# Refining an antibody against an FMN-binding domain protein

The starting design is an antibody Fv modelled against an FMN-binding domain-containing protein from Actinomycetes.

Target: MPGTGGSTSPSTSGSASRTVTGDAVDTRWGPVQVQLTVAGGKITDVQVVEYPANNGRDQEINAQALPVLVQETLSAQSARIDMVSGATVTSDGYIGSLQSALDRAGL

Starting design: VH: EVQLAESGGGLVQPGGSLRLSCAASGFKLGTLSTHWVRQVTGNGLEWVSTIFITGGTQYSDSVKGRFTVSRENAKNALFLQINGLRAGDTAVYYCARDPSRRSGEPELWGRGTLVTVSS VL: DIQMTQSPSSLSASLGDRVTITCRASQTIYYDLNWYQQKPGKAPKLLIYGSADDKIGVPSRFSGSGSGTDFTLTISSLQPEDFATYYCQQDEVDEHYTFGQGTRLEIK

Computed backbone of the complex, before any changes:
């Protein structure tokens, strides 16, 4: 295993599979940026490539909220998802970045 | 340079309405969340409303149903429609912008606009 | 609704003093408690955001601490520019942002 997590990245060379990165959305706690993997006109994976991680508070919010937002995205196949209670700032940044990624992907 | 400027305050009768404006210069509204916060003379601060980057809105319980926040990107301005005004709504109303960690800019506040509800 | 109660409501202190202001929440705050400074005739200024160990470009004499329902702002050695009113603010409950009633810090 390479020393970073980069070696586990999904392949981008499969038929119809591509990676689309949204805008980094600036929140009061820092930027949030989402990257989609799209295949066959559907979101197959969501990676939050940038998020606030300045302190233990940010880490706790992100450990609980981001998996929920990702799951909601995969289920809804759109940016019209519920915010996570207690994490509205992070949710707002996520949804903004997600929408920009969907726009770039033509979805 | 980088500023927020509130306007639209004034004297109004109970039950009346005003439309407060907050003009931004030196930056684009909509790139950060913005808020309305009020301060009653001799008292502390009270959050009123937030409009998020995505356009979602939140309101304090004391104003919900009576106040509406909006943002017009073409005008680079934030608005607060305040209806059904009561004596308790008399305050200086501030608009404020969240800090930008990317640019390092601090949280930004306007100078406030006074709303007085006659009794 | 979360209510934020500050103590004391006012205090007098001399230059160089160590000052502690407390803020108590009516229910547990898990994520964020912020501190604001407001001088007469001026808009409030965000001083500290986050309840512990966060720094936002303020002088090192300011520090925030606490968790749960009890939080403190400490000024280790008062300077002339520190005489102001201080507010705590919770923004953990995303639908509500609640300020404490303020603590007025005056020159003795």
């Amino acid at each position: 295993m390479p020393g970073t997590g980069g070696s586990t990245s999904p392949s981008t060379s499969g038929s119809a599979s591509r990676t689309v990165t949204g805008d980094a959305v600036d929140t009061r706690w820092g930027p949030v940026q989402v990257q989609l993997t799209v295949a066959g006109g559907k979101i197959t994976d969501v990676q939050v490539v940038e998020y606030p991680a300045n302190n233990g508070r940010d880490q706790e919010i992100n450990a609980q909220a981001l998996p929920v937002l990702v799951q909601e995205t995969l289920s809804a196949q759109s940016a019209r998802i519920d915010m996570v209670s207690g994490a509205t700032v992070t949710s707002d940044g996520y949804i903004g970045s997600l929408q920009s990624a969907l726009d770039r992907a033509g979805l | 340079e980088v500023q927020l400027a509130e306007s639209g305050g004034g004297l109004v009768q109970p039950g009346g309405s005003l439309r407060l404006s907050c003009a931004a210069s030196g930056f684009k509204l909509g790139t950060l969340s913005t808020h309305w916060v009020r301060q009653v003379t001799g008292n502390g601060l009270e959050w009123v409303s937030t409009i998020f980057i995505t356009g979602g809105t939140q309101y304090s319980d004391s104003v919900k149903g009576r106040f509406t926040v909006s943002r017009e990107n073409a005008k680079n301005a934030l608005f607060l429609q305040i209806n059904g005004l009561r004596a308790g709504d008399t305050a200086v109303y501030y608009c404020a912008r969240d800090p930008s960690r990317r640019s390092g800019e601090p949280e930004l506040w306007g100078r406030g606009t006074l709303v007085t509800v006659s009794s | 609704d979360i209510q934020m109660t500050q103590s004391p409501s006012s205090l007098s202190a001399s230059l160089g003093d160590r000052v502690t202001i407390t803020c108590r929440a009516s229910q547990t705050i898990y994520y964020d408690l912020n501190w604001y400074q407001q001088k007469p005739g001026k808009a409030p200024k965000l001083l500290i955001y986050g309840s512990a160990d966060d720094k936002i470009g303020v002088p090192s004499r300011f520090s925030g601490s606490g968790s749960g329902t009890d939080f403190t702002l400490t000024i280790s050695s008062l300077q002339p520019e520190d005489f102001a009113t201080y507010y705590c603010q919770q923004d953990e409950v995303d639908e509500h942002y609640t300020f404490g009633q303020g603590t007025r810090l005056e020159i003795k």

Numbering is sequential along each chain. H: and L: mark the antibody's heavy and light chains, and residues without a prefix belong to the target.

CDR-H3 lies along the target loop from D26 to W29, where H:D98 and the light chain's L:D91 form salt bridges with R28. CDR-H2 rests against helical residues T88, D92 and I95, while CDR-L1 meets R57. All structures here are predicted, and each outcome comes from comparing computed interfaces, with nothing measured. Every mutant is built from and judged against the reference, the best design so far.

## 1. H:P99W + H:R101Y

In CDR-H3, H:P99 rests against R28, while H:R101 hydrogen-bonds to the R28 backbone and contacts R28 and W29. Predicted binding is much weaker, and the starting design remains the reference. The mutant cannot be placed reliably, so contacts offer no explanation.

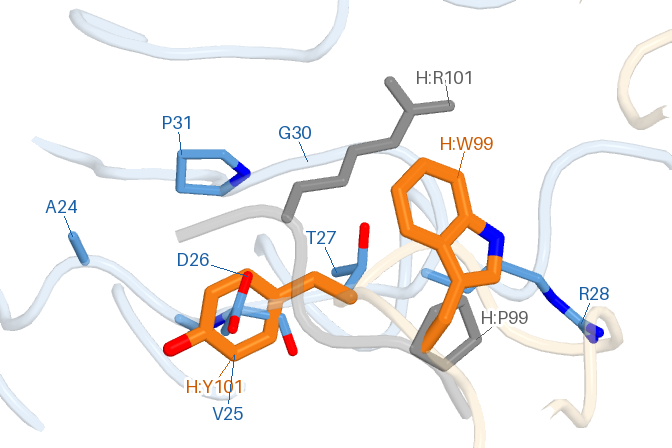
H:P99W + H:R101Y overlaid on the reference pose near D26, T27 and R28, with old side chains gray, new ones orange and target residues blue. These views use one predicted model apiece and draw its polar contacts as dashes; a bond that most other predictions lack is treated as absent in the text.

## 2. H:I53T + L:Y31D

H:I53 in CDR-H2 touches V25 and bonds to D92 through its backbone. L:Y31 in CDR-L1 lies against R57 and I61.

Predicted binding is about the same, so neither change is kept. The threonine trades V25 for a side-chain hydrogen bond to D92, the aspartate retains only R57, and L:E92 gains a bond to T88. Gains and losses may cancel.

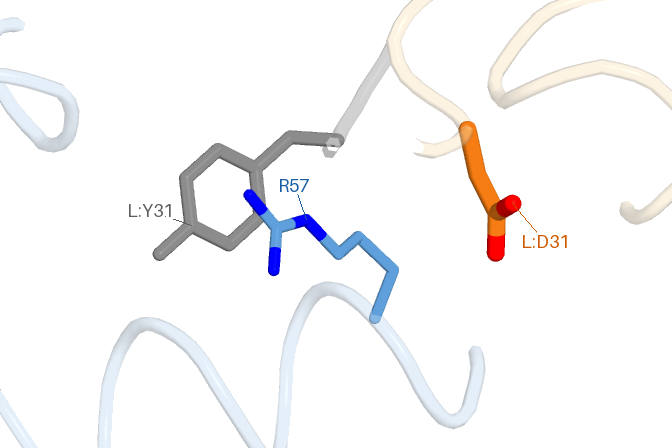
L:Y31D beside R57, with the old binder overlaid on the new pose.

## 3. H:T31H + L:D32Q

H:T31 in CDR-H1 grazes D26, and L:D32 in CDR-L1 forms a salt bridge with R57.

The pair leaves predicted binding essentially unchanged and is set aside. The histidine stays peripheral, and the glutamine touches R57 without pairing charges. H:R101 loses its bond to R28, but new hydrogen bonds from H:S33 to D92 and L:E92 to W29 may compensate.

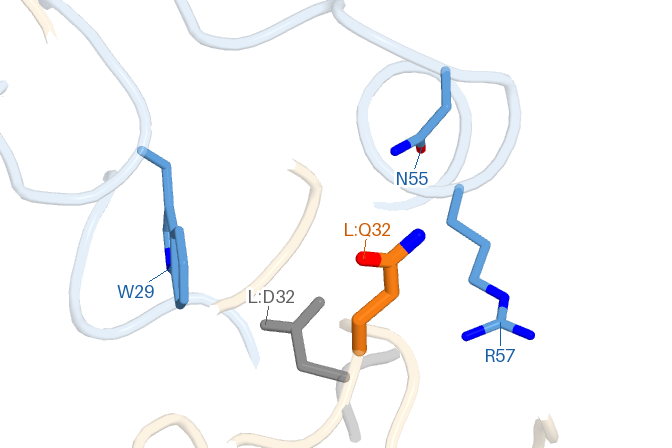
L:D32Q with W29, N55 and R57.

## 4. H:S33N + H:F52H

H:S33 in CDR-H1 only brushes D92, whereas H:F52 in CDR-H2 sits against T88 and D92. This mutant is dropped because predicted binding is far weaker. No dependable structure emerges, though a smaller, more polar ring might cover this helix less well.

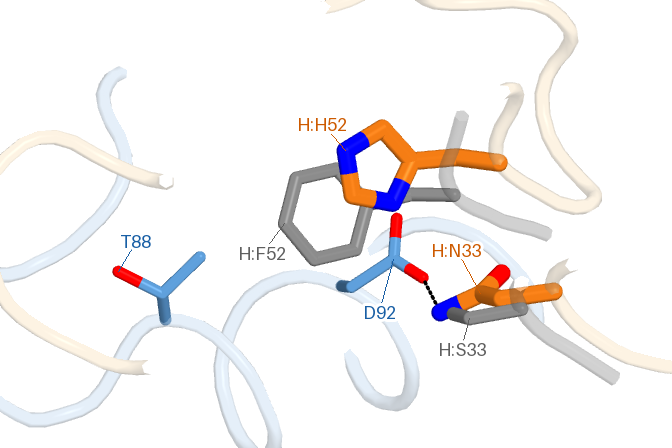
H:S33N + H:F52H with T88 and D92.

## 5. L:Y31L + L:Y97D

L:Y31 contacts R57 and I61, and L:Y97 in CDR-L3 scarcely reaches V89. Predicted binding holds level, and the reference stands. The leucine meets R57 and D58, while the aspartate only grazes R28. Neither tyrosine seems essential.

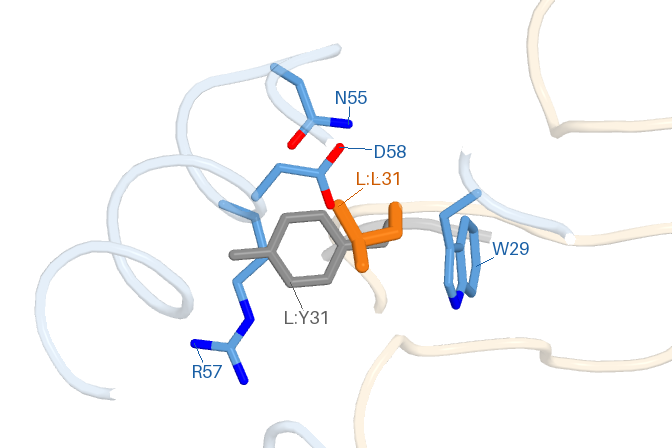
L:Y31L near R57 and D58, with the old binder overlaid on the new pose.

## 6. H:T54K + L:D91Y

H:T54 in CDR-H2 hydrogen-bonds to D92 and nestles against I95. L:D91 in CDR-L3 pairs with R28.

Much weaker predicted binding rules this mutant out, and its placement is uncertain. Lysine may be too long for the site, or tyrosine may fit poorly beside R28, but the effects cannot be separated.

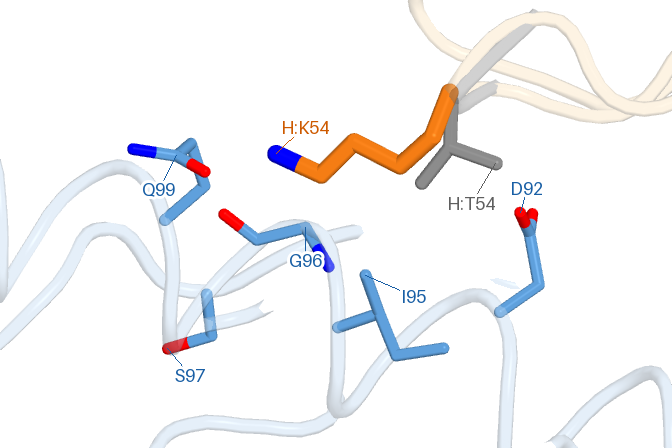
H:T54K overlaid on the reference pose near D92, I95 and G96.

## 7. H:G56Y + L:E92Y

H:G56 in CDR-H2 has no consistent contact, and L:E92 in CDR-L3 just skims G86.

Predicted binding is much stronger, making this the new reference. H:Y56 lies against M83 and T88, and L:Y92 both contacts and hydrogen-bonds to R57, although L:Y31 leaves I61. Both rings probably help by covering underused surface, since methionine and arginine are good partners for aromatics.

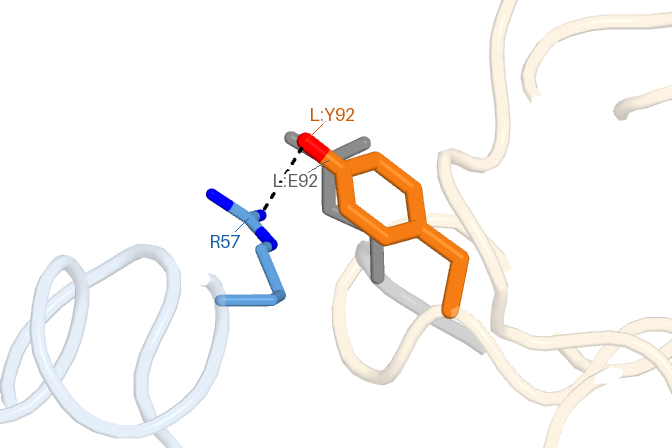
L:E92Y beside R57.

## 8. H:F52Y + H:T54V

H:F52 covers T88 and D92. H:T54 touches D92 and I95, bonding to D92 through both backbone and side chain.

The result is stronger predicted binding, and both changes join the reference. The tyrosine preserves the ring's contacts, the valine gives up only the side-chain bond, and H:I53 now leans on D92. Valine is shaped like threonine but nonpolar, which may suit I95.

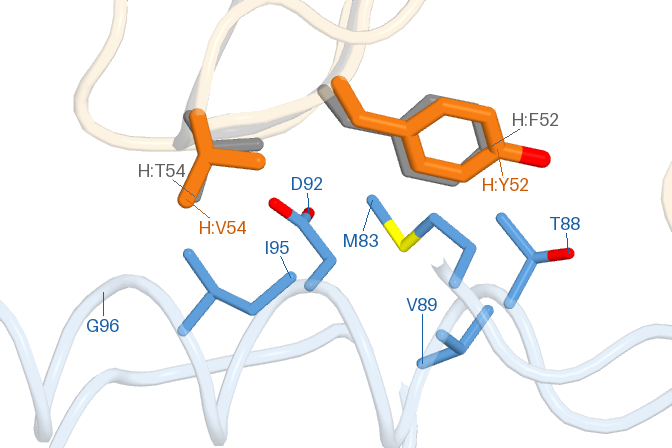
H:F52Y + H:T54V with T88, D92 and I95.

## 9. H:H35Y + L:D94L

H:H35 in CDR-H1 has marginal contact with R28. In the current reference, L:D94 in CDR-L3 hydrogen-bonds to the backbones of G86 and T88 and to the T88 side chain.

Predicted binding becomes far weaker, so the pair is discarded. H:Y35 remains marginal, and the leucine touches T88 without any of those bonds. Contacts from L:Y30 to R57 and L:D91 to W29 also disappear. The lost aspartate is the likelier cause, as a carboxylate suits exposed backbone amides where a helix begins.

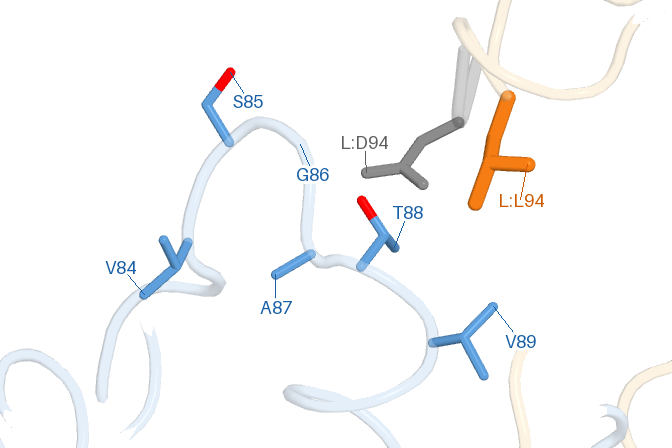
L:D94L beside the stretch from V84 to V89.

## 10. H:Q58Y + H:S100T

H:Q58 in CDR-H2 brushes T88, while H:S100 in CDR-H3 touches and hydrogen-bonds to D26.

With stronger predicted binding, this mutant becomes the reference. H:Y58 settles against M83 and T88, and the threonine keeps the serine's contacts. H:Y52 adds M83, V89 and a hydrogen bond to T88, while H:I53 leaves V25. Fuller aromatic coverage plausibly explains the gain, though neither change is tested alone.

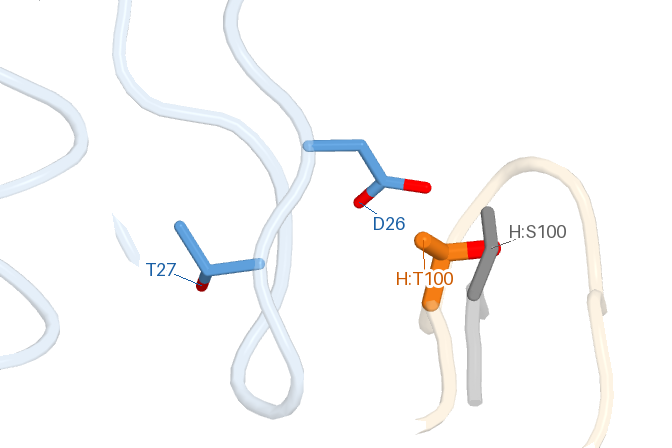
H:S100T with D26 and T27.

## 11. H:T100Y + L:Y30E

H:T100 hydrogen-bonds to D26, as L:Y30 in CDR-L1 does to E60.

Binding is predicted to be much weaker, and neither change survives. Both bonds vanish, leaving the tyrosine grazing D26 and the glutamate grazing R57. H:P99, H:R101 and H:S103 also lose contacts from D26 to R28. A bulky ring may dislodge CDR-H3, and E60 may repel the glutamate.

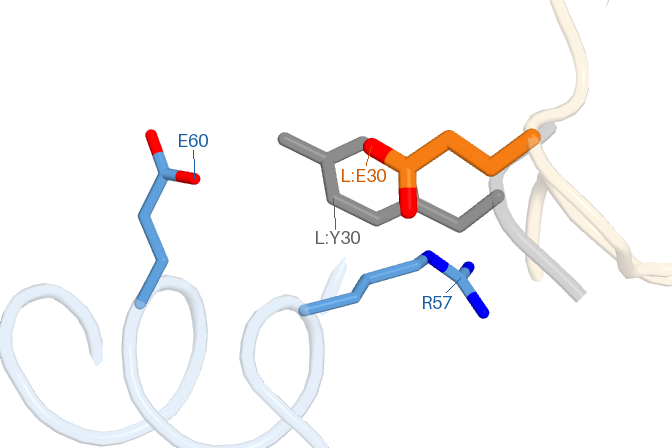
L:Y30E with R57 and E60.

## 12. H:Y52F + H:Y56I + H:R102N + L:Y92W

H:Y52 and H:Y56 both touch M83 and hydrogen-bond to T88 and the I81 backbone, respectively. H:R102 in CDR-H3 contacts P31 and pairs with E50, and L:Y92 engages R57.

Together the changes make predicted binding far weaker, so the reference stays. H:F52 and H:I56 keep M83 but lose those hydrogen bonds, H:N102 retains only a backbone bond to D26, and L:W92 shifts to I61. The accumulated polar losses probably matter, but no single change can be blamed.

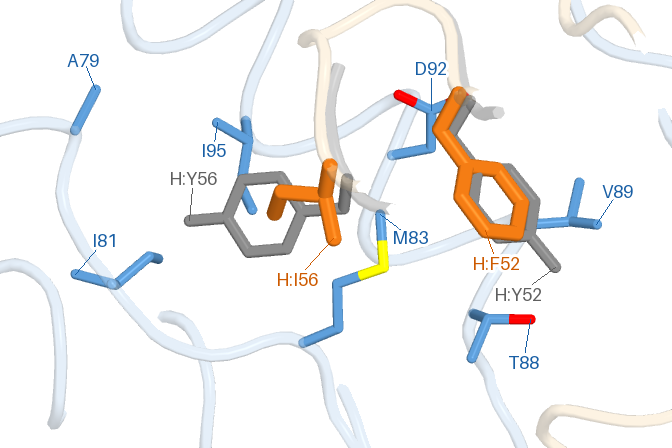
H:Y52F + H:Y56I with I81, M83, T88 and D92.

## 13. H:S33P + H:I53T + L:S51A + L:Y97L

H:S33 now hydrogen-bonds to D92, as does the backbone of H:I53. L:S51 in CDR-L2 has no stable contact, and L:Y97 skims V89.

Predicted binding is stronger, and all four changes are carried forward. H:T53 adds a side-chain bond to D92 as the proline gives one up, while L:A51 and L:L97 make no lasting contact. R28 exchanges its salt bridge with L:D91 for one with H:E107 and gains a backbone bond to H:P99. L:Y49 also meets W29. Since H:I53T brings no net gain in mutant 2, the benefit may depend on its surroundings or on the other changes.

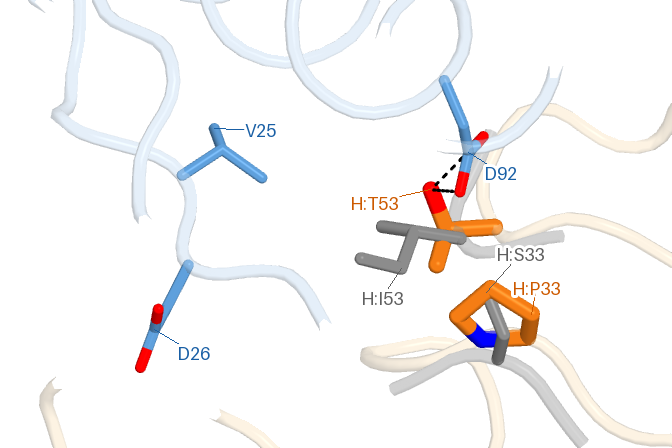
H:S33P + H:I53T with V25, D26 and D92.

## 14. H:R101Y + H:R102G

H:R101 contacts W29 and G30 and bonds to N54 and the T27 backbone. H:R102 engages D26, P31 and E50.

Little happens to predicted binding, and the reference is retained. The tyrosine lies against R28 and W29 with a backbone bond to R28, while the glycine lets go of the target. H:P99 and H:S103 lose contacts too, perhaps offset by H:L32 meeting D26 and L:D91 pairing again with R28. This tolerance points toward H:P99W as the problem in mutant 1, although the backgrounds differ.

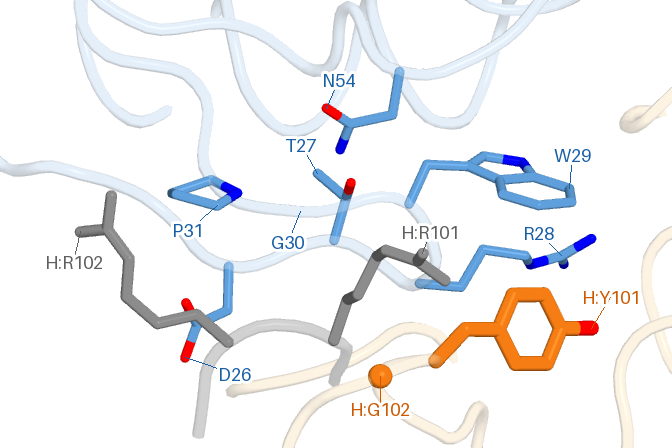
H:R101Y + H:R102G with N54 and the loop from D26 to P31.

## 15. H:D98T + H:R101M + H:E107D + L:Y30N

In CDR-H3, H:D98 and H:E107 form salt bridges with R28, and H:R101 spans T27, W29, G30 and N54. L:Y30 rests on R57.

Predicted binding is much weaker, and the changes are dropped. Without a trustworthy pose the cause is unclear, but removing one acid and shortening the other may leave R28 poorly paired.

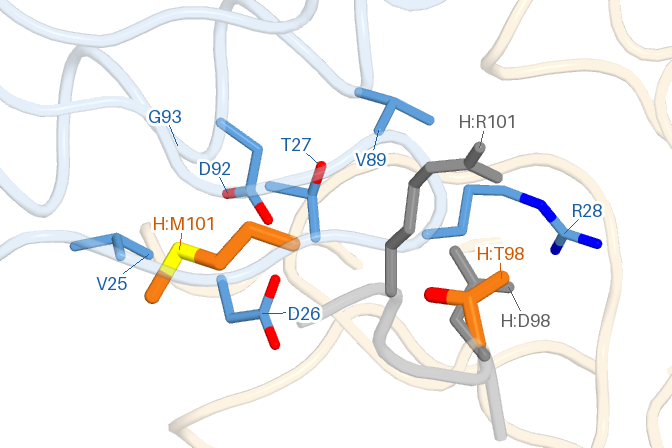
H:D98T + H:R101M overlaid on the reference pose near D26, R28 and D92.

## The final design

Mutant 13 is the best overall, with much stronger predicted binding than the start and a confidently modelled interface. It carries H:S33P + H:F52Y + H:I53T + H:T54V + H:G56Y + H:Q58Y + H:S100T + L:S51A + L:E92Y + L:Y97L.

Final design: VH: EVQLAESGGGLVQPGGSLRLSCAASGFKLGTLPTHWVRQVTGNGLEWVSTIYTVGYTYYSDSVKGRFTVSRENAKNALFLQINGLRAGDTAVYYCARDPTRRSGEPELWGRGTLVTVSS VL: DIQMTQSPSSLSASLGDRVTITCRASQTIYYDLNWYQQKPGKAPKLLIYGAADDKIGVPSRFSGSGSGTDFTLTISSLQPEDFATYYCQQDYVDEHLTFGQGTRLEIK

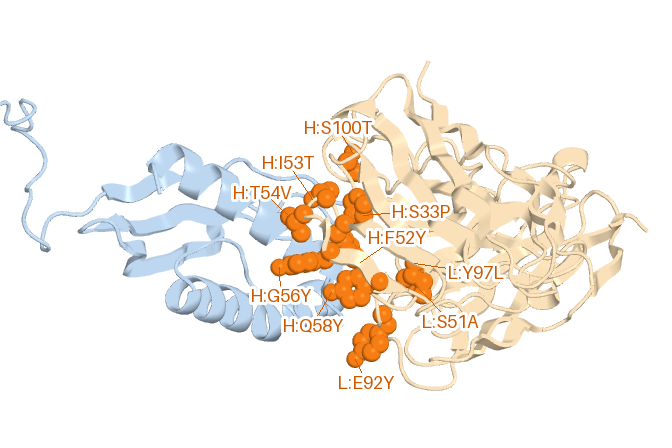
The final complex, with the target pale blue, the binder pale orange and side chains that differ from the start as orange spheres.

## What this target wants

The predictions favor tyrosines around M83 and T88. H:Y52, H:Y56 and H:Y58 cover this patch, with H:Y52 and H:Y56 adding hydrogen bonds. Next to them, compact H:T53 and H:V54 hold D92 through their backbones, and the valine meets I95.

Along the loop from D26 to P31, the models favor small residues at H:P99 and H:T100, with acidic H:D98 and H:E107 facing R28. On the light chain, they favor L:Y30, L:D32 and L:Y92 around R57, and a carboxylate at L:D94 for the backbone near T88. H:R101, H:R102, L:Y31, L:D32 and L:Y97 tolerate some substitution.

Because changes come in groups, individual roles remain inferences. Still, the predictions argue against putting bulky residues at H:V54, H:P99 or H:T100, stripping the CDR-H2 tyrosine hydroxyls, placing an acid near E60, or removing the acids at L:D94 and H:D98.